# Antibody loops against a putative lactoylglutathione lyase

The starting design was an antibody Fv set against the loops and strands of the VOC domain of a putative lactoylglutathione lyase from Brassica oleracea var. gemmifera. Nothing was tested at the bench: all structures and binding effects were predictions.

Target sequence: RFLHVVYRVGDLDRTIQFYTECFGMKVLRKRDVPEEKYSNAFLGFGPETSNFVVELTYNYGVSSYDIGTGFGHFAISTQDVSKMVEAVRAKGGNVTREPGPVKGGGSVIAFVKDPDGYTFELIQR

Starting design: VH: QVQLVQSGAEVKKPGASVKVSCKASGYTFKNYLINWMRQAPGQGLEWMGWIFPLRGIAKYADKFQGRVTFTLDTSISTAYMELSRLRSDDTAVYYCARESERNGKYLDYWGQGTLVTVSS VL: DVVMTQSPLSLPVTLGQPASISCRSSQSVVNRDGNTLLHWYLQKPGQSPQLLIYKVSNRASGVPDRFSGSGSGTDFTLKISRVEAEDVGVYYCMQEYKGSSTFGQGTKLEIK

This is the structural model for those sequences.
């Protein structure tokens, strides 16, 4: 099974707040290691031993990253995509596709970017 | 344009302290680490440590732990290095340098250097 | 502590000829992100050091392409394909590992 994804972020607390408040994740572990010039946090929807988690890394002095064009996105399920999109907008995220059904009348989806520009697909279930 | 301007040369007696300033301009001071190095006459570069203005956190090379202190005045975009209990072998040119914000962590801009002479 | 050892310490070179400077670390300097934080600086006579190469092989802005860096593990090399008069000075390798940095002893390049 997949264990985690690593996202490098420009502001650890900002991203923690965004993921907990918009996506409903929980902070599982948080660590500051100033002697090695970094901090990280692990966020997810359940225990690390049985669930996929997001590992956030803040390298001291690095406020942004070039994500490039080859990375796609991860998807998050939600009971109310429109409500999650409103939360994302209020917390400094970017809505790149408004809530609506996929072509052919499937699930309601949206696309958003977090404050560092990482893309998430939101899927209503 | 990015620029680091250091304070002028100093002459000190053994046992005294010295405080060198490094005034930054042309960039957002809080976002970049400042490293301190020194170079004794005719010798190579020696890393002394860094300070991160945004977090107010510093790290010192083991050799200087307990004798060096890095401080800041963010209102004037200035970093300071204070070295105490000076010895004659502390005679050197002291440099500040900005650490890149890119994930390469290299020193992209350097101050002009400050000569500190320690003699009786 | 990571020890950086440069060779040679003195490098007289005929103008227009190639030059090569070696830098060896006492241990691997690959960080937790998989980056090798090994950089090269040039200190021209009477000047502050300036960045030449970062992360083993990347030329800094404005550095001529006659400068190249290579290496892996603990062995790293800076090469100048054709030495010019302006290349005179002392070359330093520098590494960072776990938040601490060290320099090599320096290599003095002179035109003979």

Residues are numbered sequentially along each chain. Heavy-chain Leu33 and Trp50 lay against target Lys37 and Tyr60, while heavy-chain Glu99 and light-chain Glu96 formed salt bridges with that lysine. Each round altered the best design so far, called the parent.

## The surface around target Lys37 and Tyr60

Round 1 introduced heavy-chain p.Ala58Thr/p.Lys105Arg. The alanine had no stable contact, and the lysine sat near the like charge of target Lys37. Computed binding went up, and this design became the parent. In a shifted pose, Arg105 lay against target Glu36 and Lys37, forming a salt bridge with the glutamate and a hydrogen bond to its backbone. Thr58 stayed out of contact, making the arginine's versatile guanidinium group the likelier cause, although neither change was tested alone.

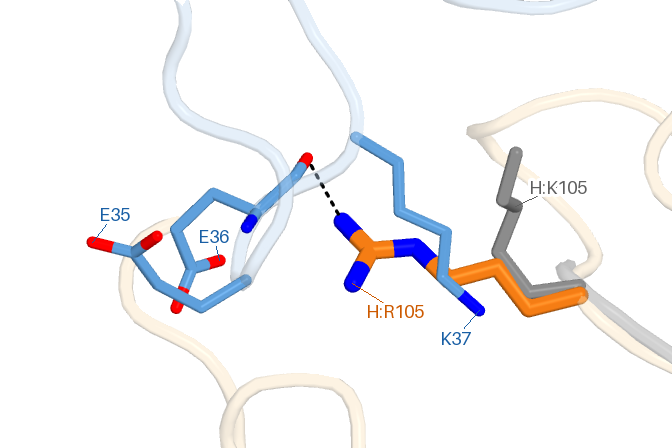
Heavy-chain p.Lys105Arg beside target Glu35, Glu36 and Lys37, with the old binder laid onto the new pose (old side chain gray, new orange, target blue). The close-ups each come from a single predicted structure, whose polar contacts are dashed; some don't hold up in repeat predictions, and the text doesn't count them.

Round 2 tested heavy-chain p.Trp50Asp/p.Phe52Ile. The tryptophan had rested against target Pro34 and Lys37, the phenylalanine against target Tyr58 and Tyr60. Computed binding fell steeply. The antibody could no longer be placed reliably, perhaps because a small acid and a branched side chain could not replace the broad nonpolar surfaces removed.

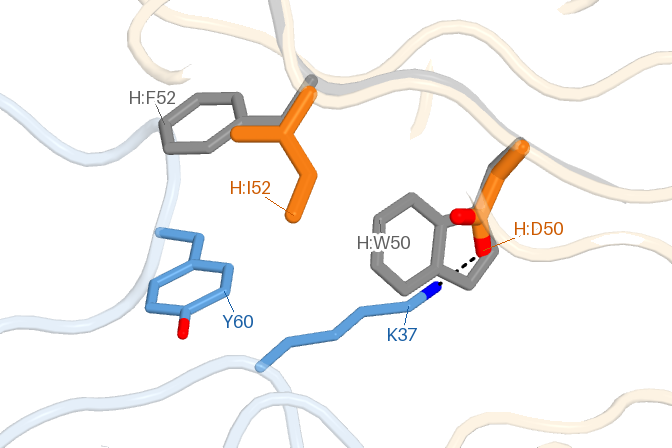
Heavy-chain p.Trp50Asp/p.Phe52Ile with target Lys37 and Tyr60, the old binder overlaid on the new pose.

In round 3, heavy-chain p.Arg55Leu/p.Arg102Asn replaced one arginine bonded to target Asp32 and Ser39, and another touching target Glu36, Lys37, Tyr38, Asn59 and Tyr60. Computed binding held level, and the parent was kept. Asn102 lost contact, but Leu55 and heavy-chain Ile57 settled against target Tyr60, which may have compensated.

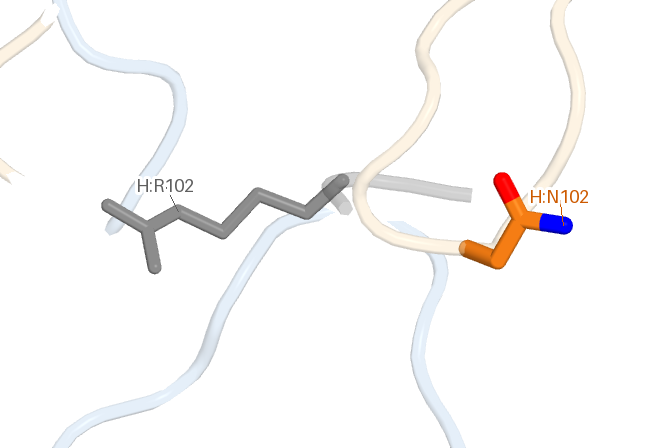
Heavy-chain p.Arg102Asn, the old binder overlaid on the new pose, with no target residue near enough to draw.

## The heavy-chain CDR3 and target residues 60 to 64

Round 4 brought heavy-chain p.Ser100Asn/p.Glu101Ala. The serine had no lasting contact, while the glutamate lay against target Gly61 and Val62. Computed binding went up slightly, and both changes were carried forward. Ala101 still touched target Gly61, Asn100 remained free, and heavy-chain Arg105 gained a hydrogen bond to the backbone of target Tyr60. Removing a charge from beside this uncharged stretch may have helped, although the changes were not separated.

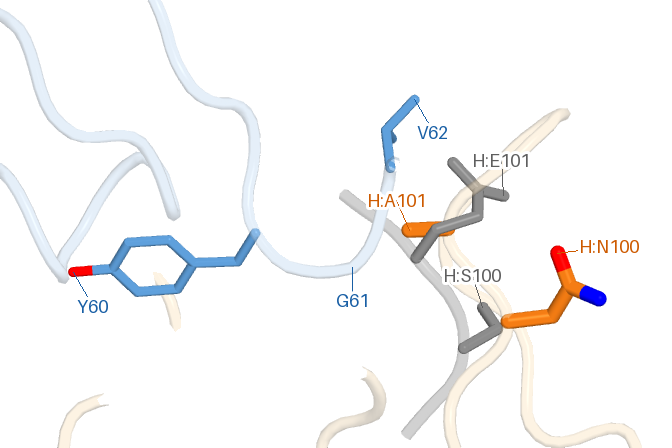
Heavy-chain p.Ser100Asn/p.Glu101Ala with target Tyr60, Gly61 and Val62.

Heavy-chain p.Arg102Lys/p.Arg105Lys followed in round 5. In the parent, Arg102 hydrogen-bonded to the backbone of target Ser64, and Arg105 to that of target Tyr60 while lying along target Lys37. Computed binding went down. Lys102 only grazed target Val62, and Lys105 kept the packing without the hydrogen bond. Since charge was conserved, arginine's reach or bonding geometry probably mattered at one or both sites.

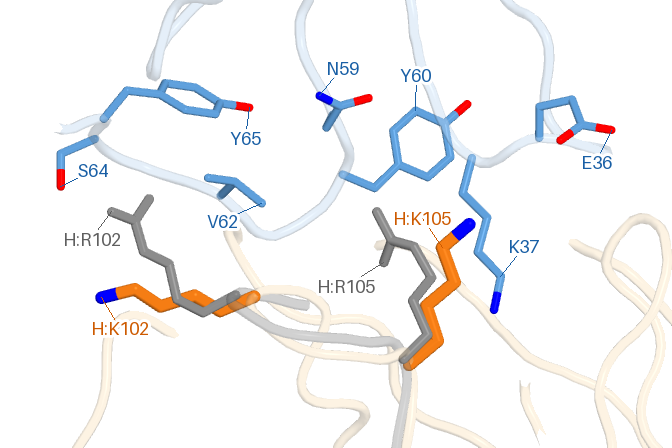
Heavy-chain p.Arg102Lys/p.Arg105Lys with target Glu36, Lys37, Asn59, Tyr60, Val62, Ser64 and Tyr65.

Round 6 tested heavy-chain p.Arg102Lys/p.Asn103Lys, altering the partner of target Ser64 and a neighbour without stable contacts. There was no appreciable movement in computed binding. Lys102 preserved the backbone hydrogen bond and Lys103 found no partner, so the added charge apparently had little to act on.

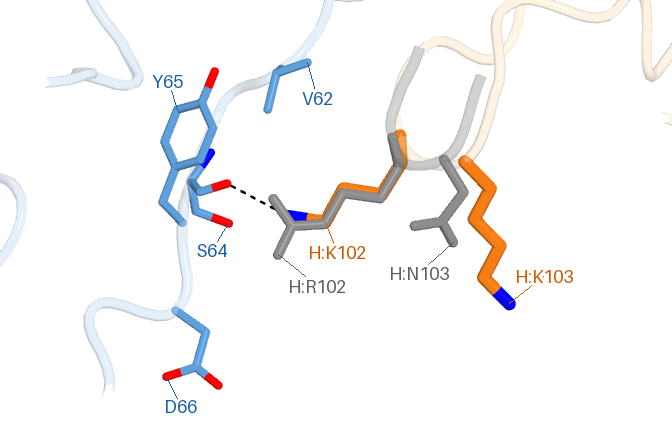
Heavy-chain p.Arg102Lys/p.Asn103Lys with target Val62, Ser64, Tyr65 and Asp66.

Round 7 applied heavy-chain p.Arg102Lys alone, again at the contact with target Ser64. Computed binding was essentially unchanged. Lysine made the same backbone hydrogen bond as arginine, suggesting that the decline in round 5 arose mainly from losing heavy-chain Arg105.

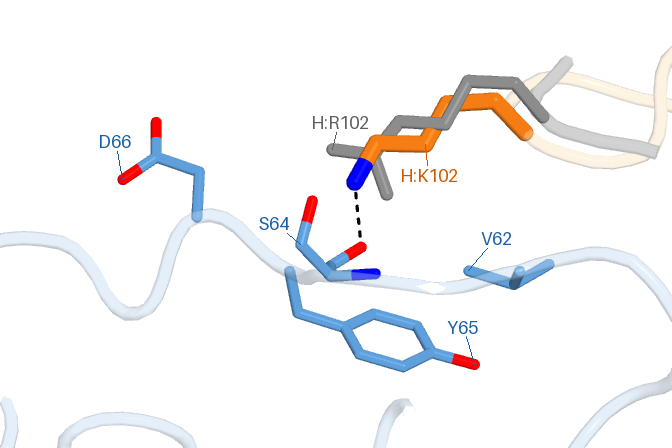
Heavy-chain p.Arg102Lys with target Val62, Ser64, Tyr65 and Asp66.

In round 8, heavy-chain p.Arg102Lys/p.Leu107Phe combined that exchange with one at a leucine that did not engage the target. Computed binding stayed about where it was, and the round 4 design remained the parent. Lys102 hydrogen-bonded to target Ser64, while the larger ring of Phe107 added no contact.

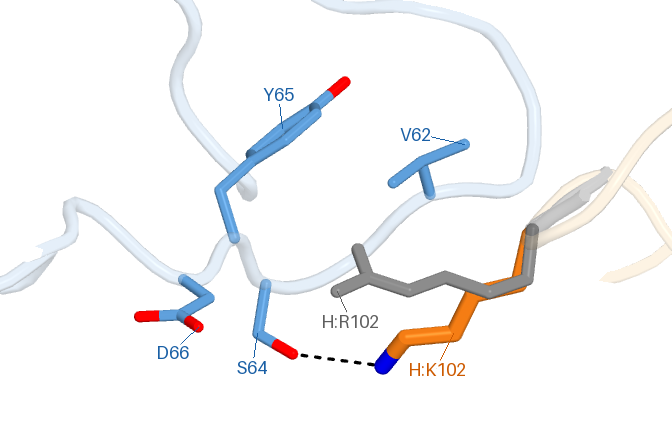
Heavy-chain p.Arg102Lys beside target Val62, Ser64, Tyr65 and Asp66.

## The target's tyrosines and their neighbours

Round 9 paired heavy-chain p.Arg55Trp with light-chain p.Arg32Ile. The former arginine had a salt bridge to target Asp32, and the latter lay against target Glu36 and Tyr38. Computed binding dropped. Trp55 covered target Ser39, Tyr58 and Tyr60, but Ile32 made no stable contact. The new packing seemingly could not repay the removal of positive charges near acidic target residues.

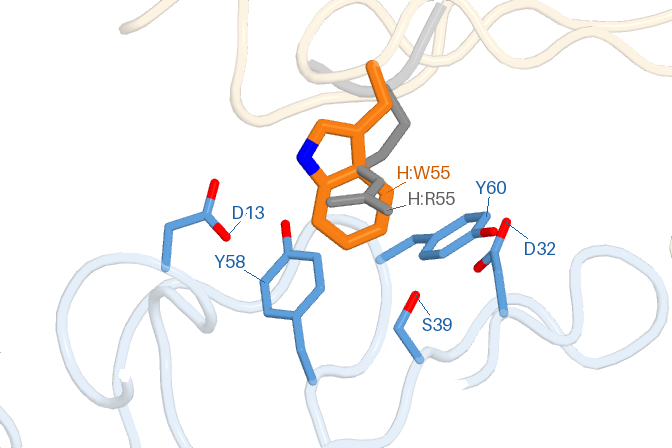
Heavy-chain p.Arg55Trp with target Asp13, Asp32, Ser39, Tyr58 and Tyr60.

Round 10 introduced heavy-chain p.Asn31Leu/p.Arg105Trp. The asparagine had brushed target Gly61 and Ser63, while the arginine engaged target Lys37 and the Tyr60 backbone. A large fall in computed binding followed. Leu31 met target Ser63 and Trp105 lay along target Lys37, but the backbone hydrogen bond disappeared, as did the contact of heavy-chain Leu54 with target Tyr58. This again suggested a need for Arg105, although Leu31 may have contributed.

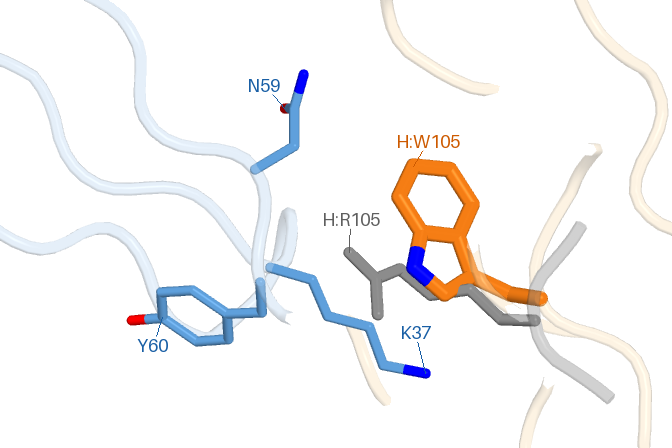
Heavy-chain p.Arg105Trp with target Lys37, Asn59 and Tyr60.

Heavy-chain p.Phe52Trp/p.Leu54Asn made up round 11. Both original residues touched target Tyr58, and the phenylalanine also met target Tyr60. Computed binding went down. Trp52 retained both tyrosines, whereas Asn54 lost contact, and light-chain Gly99 lost its backbone hydrogen bond with target Glu35. Either the missing nonpolar contact or the bulkier ring could have been responsible.

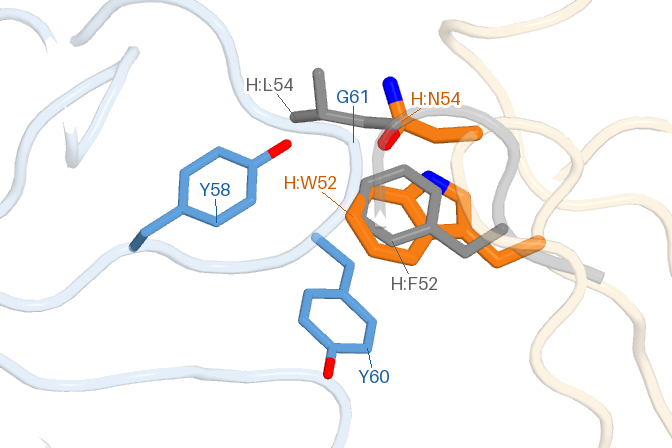
Heavy-chain p.Phe52Trp/p.Leu54Asn with target Tyr58, Tyr60 and Gly61.

In round 12, heavy-chain p.Leu33Glu/p.Ala101Ile replaced the leucine against target Lys37 and Tyr60 and the alanine against target Gly61. Computed binding went down sharply, and no dependable pose emerged. Burying a carboxylate can be costly even beside a lysine, and isoleucine may have crowded the target loop, but neither explanation was isolated.

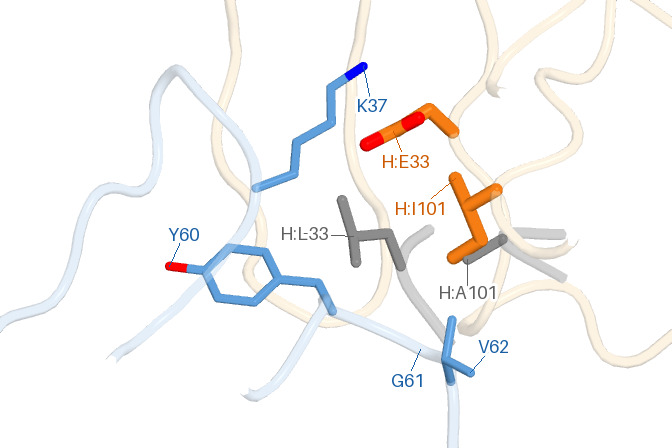
Heavy-chain p.Leu33Glu/p.Ala101Ile with target Lys37, Tyr60, Gly61 and Val62.

Round 13 tested heavy-chain p.Ala101Glu/p.Arg102Gly, at residues touching target Gly61 and the Ser64 backbone, respectively. The design fell far below the parent in computed binding. Both new residues merely skimmed the target loop, and heavy-chain Leu54 left target Tyr58. Glutamate had been present before the small gain of round 4, so a loss this large suggested that glycine, alone or in combination, loosened the antibody loop.

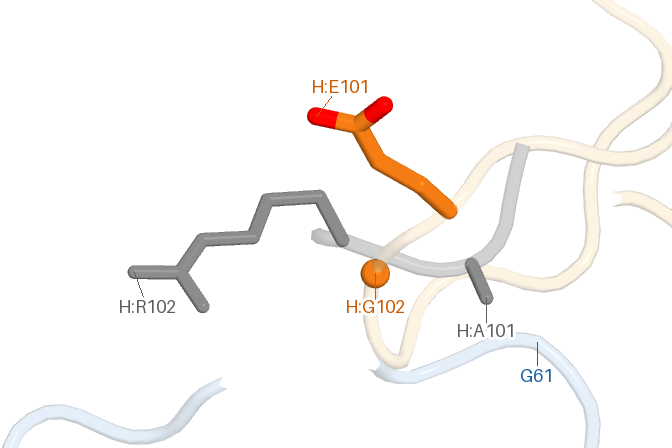
Heavy-chain p.Ala101Glu/p.Arg102Gly with target Gly61, the old binder overlaid on the new pose.

## The light-chain CDR1 and the heavy-chain loops

Round 14 joined heavy-chain p.Arg55Phe to light-chain p.Asn31His. The arginine had paired with target Asp32, while the asparagine had no regular partner. Computed binding barely moved. Phe55 lay against target Tyr58 and Tyr60, and His31 hydrogen-bonded to target Glu36, possibly offsetting the lost salt bridge. This tolerance of a ring at heavy-chain position 55 hinted that the light-chain change had contributed to the decline in round 9.

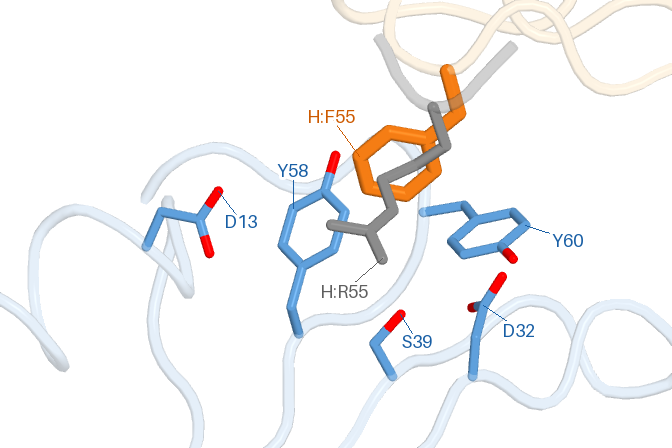
Heavy-chain p.Arg55Phe with target Asp13, Asp32, Ser39, Tyr58 and Tyr60.

In round 15, light-chain p.Leu37Tyr altered a residue with no persistent target contact. Computed binding was about the same. The tyrosine made no contact either, and heavy-chain Arg105 moved its hydrogen bond from the backbone of target Tyr60 to that of Glu36, apparently an even trade.

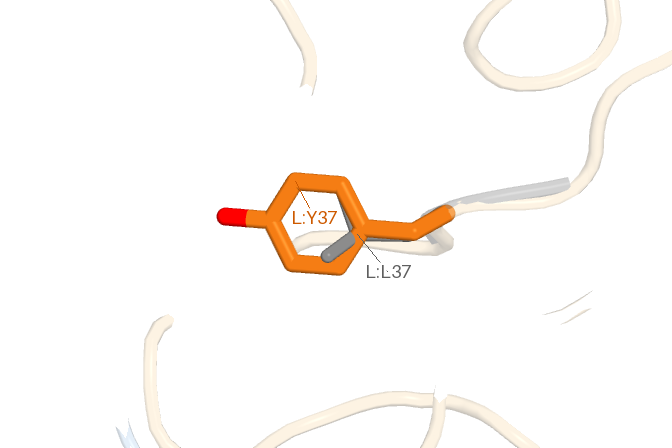
Light-chain p.Leu37Tyr, with no target residue near enough to draw.

Round 16 combined heavy-chain p.Arg102Gly, at the partner of target Ser64, with light-chain p.Asn35Asp, at a site without stable contact. Computed binding declined, leaving the round 4 parent in place. Gly102 only grazed target Val62, Asp35 found no partner, and heavy-chain Leu33 and Leu54 lost their contacts with the target tyrosines. Asparagine had been tolerated at heavy-chain position 102 in round 3, so glycine's flexibility was a plausible cause, although the added acid could not be excluded.

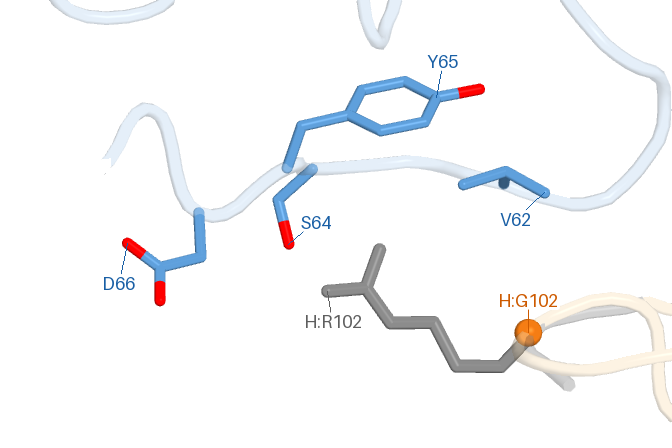
Heavy-chain p.Arg102Gly with target Val62, Ser64, Tyr65 and Asp66.

Round 17 introduced heavy-chain p.Phe52Met, replacing the ring against target Tyr58 and Tyr60. Computed binding went up, and the change was kept. Methionine held both tyrosines, while heavy-chain Asn31, Trp50 and Leu54 gained packing against target Ser63, Pro34 and Asp11, respectively. Heavy-chain Leu33 and Ile57 released target Lys37 and Pro34. A flexible, unbranched nonpolar side chain may have let the surrounding loops settle more closely.

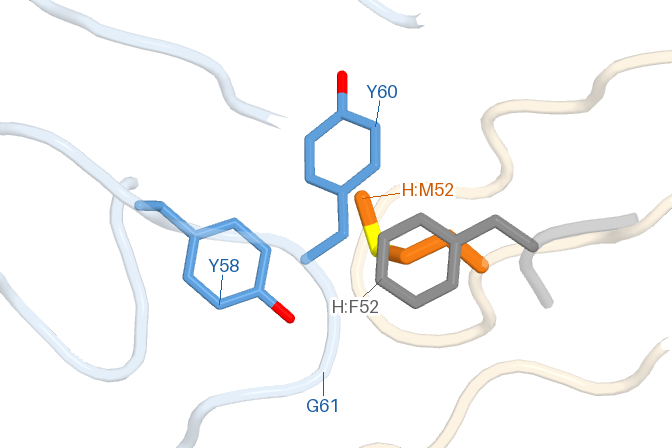
Heavy-chain p.Phe52Met with target Tyr58, Tyr60 and Gly61.

## The interface as a whole

The best design came from round 17 and carried heavy-chain p.Phe52Met/p.Ala58Thr/p.Ser100Asn/p.Glu101Ala/p.Lys105Arg with the original light chain. Its computed binding was far above that of the start, and its interface was predicted with confidence.

Final design: VH: QVQLVQSGAEVKKPGASVKVSCKASGYTFKNYLINWMRQAPGQGLEWMGWIMPLRGITKYADKFQGRVTFTLDTSISTAYMELSRLRSDDTAVYYCARENARNGRYLDYWGQGTLVTVSS VL: DVVMTQSPLSLPVTLGQPASISCRSSQSVVNRDGNTLLHWYLQKPGQSPQLLIYKVSNRASGVPDRFSGSGSGTDFTLKISRVEAEDVGVYYCMQEYKGSSTFGQGTKLEIK

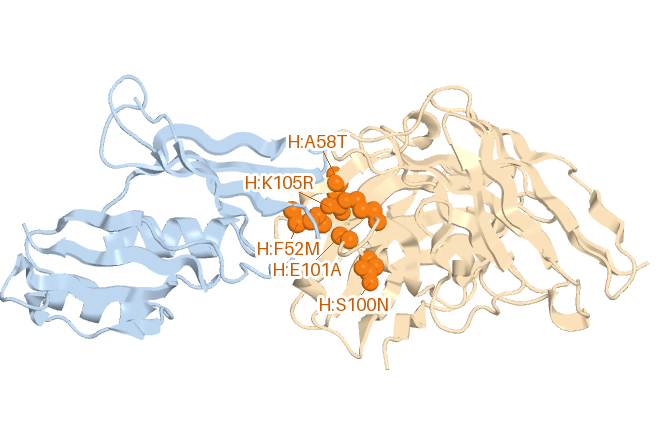
The final complex, with the target pale blue, the binder pale orange and side chains that differ from the start as orange spheres.

The predictions favored nonpolar cover for target Tyr58 and Tyr60, supplied by heavy-chain Leu33, Trp50, Met52, Leu54 and Ile57; methionine was the only gain traced to a single change. Target Lys37 was paired with heavy-chain Glu99 and light-chain Glu96, although these acids were never varied. Arginine appeared preferable at heavy-chain position 105, where it reached the target backbone, and a small residue suited position 101. Light-chain Lys98 and Gly99 held target Glu36 and Glu35, respectively.

There was more latitude at heavy-chain position 102, which accepted lysine, and at heavy-chain Arg55, which ended up bridging to target Asp13 and Asp32 but had tolerated leucine or phenylalanine in paired changes. On evidence from paired changes only, the predictions disfavored acids at heavy-chain positions 33 and 50, a polar residue at 54, bulk at 101, glycine at 102, and the loss of heavy-chain Arg105 or light-chain Arg32.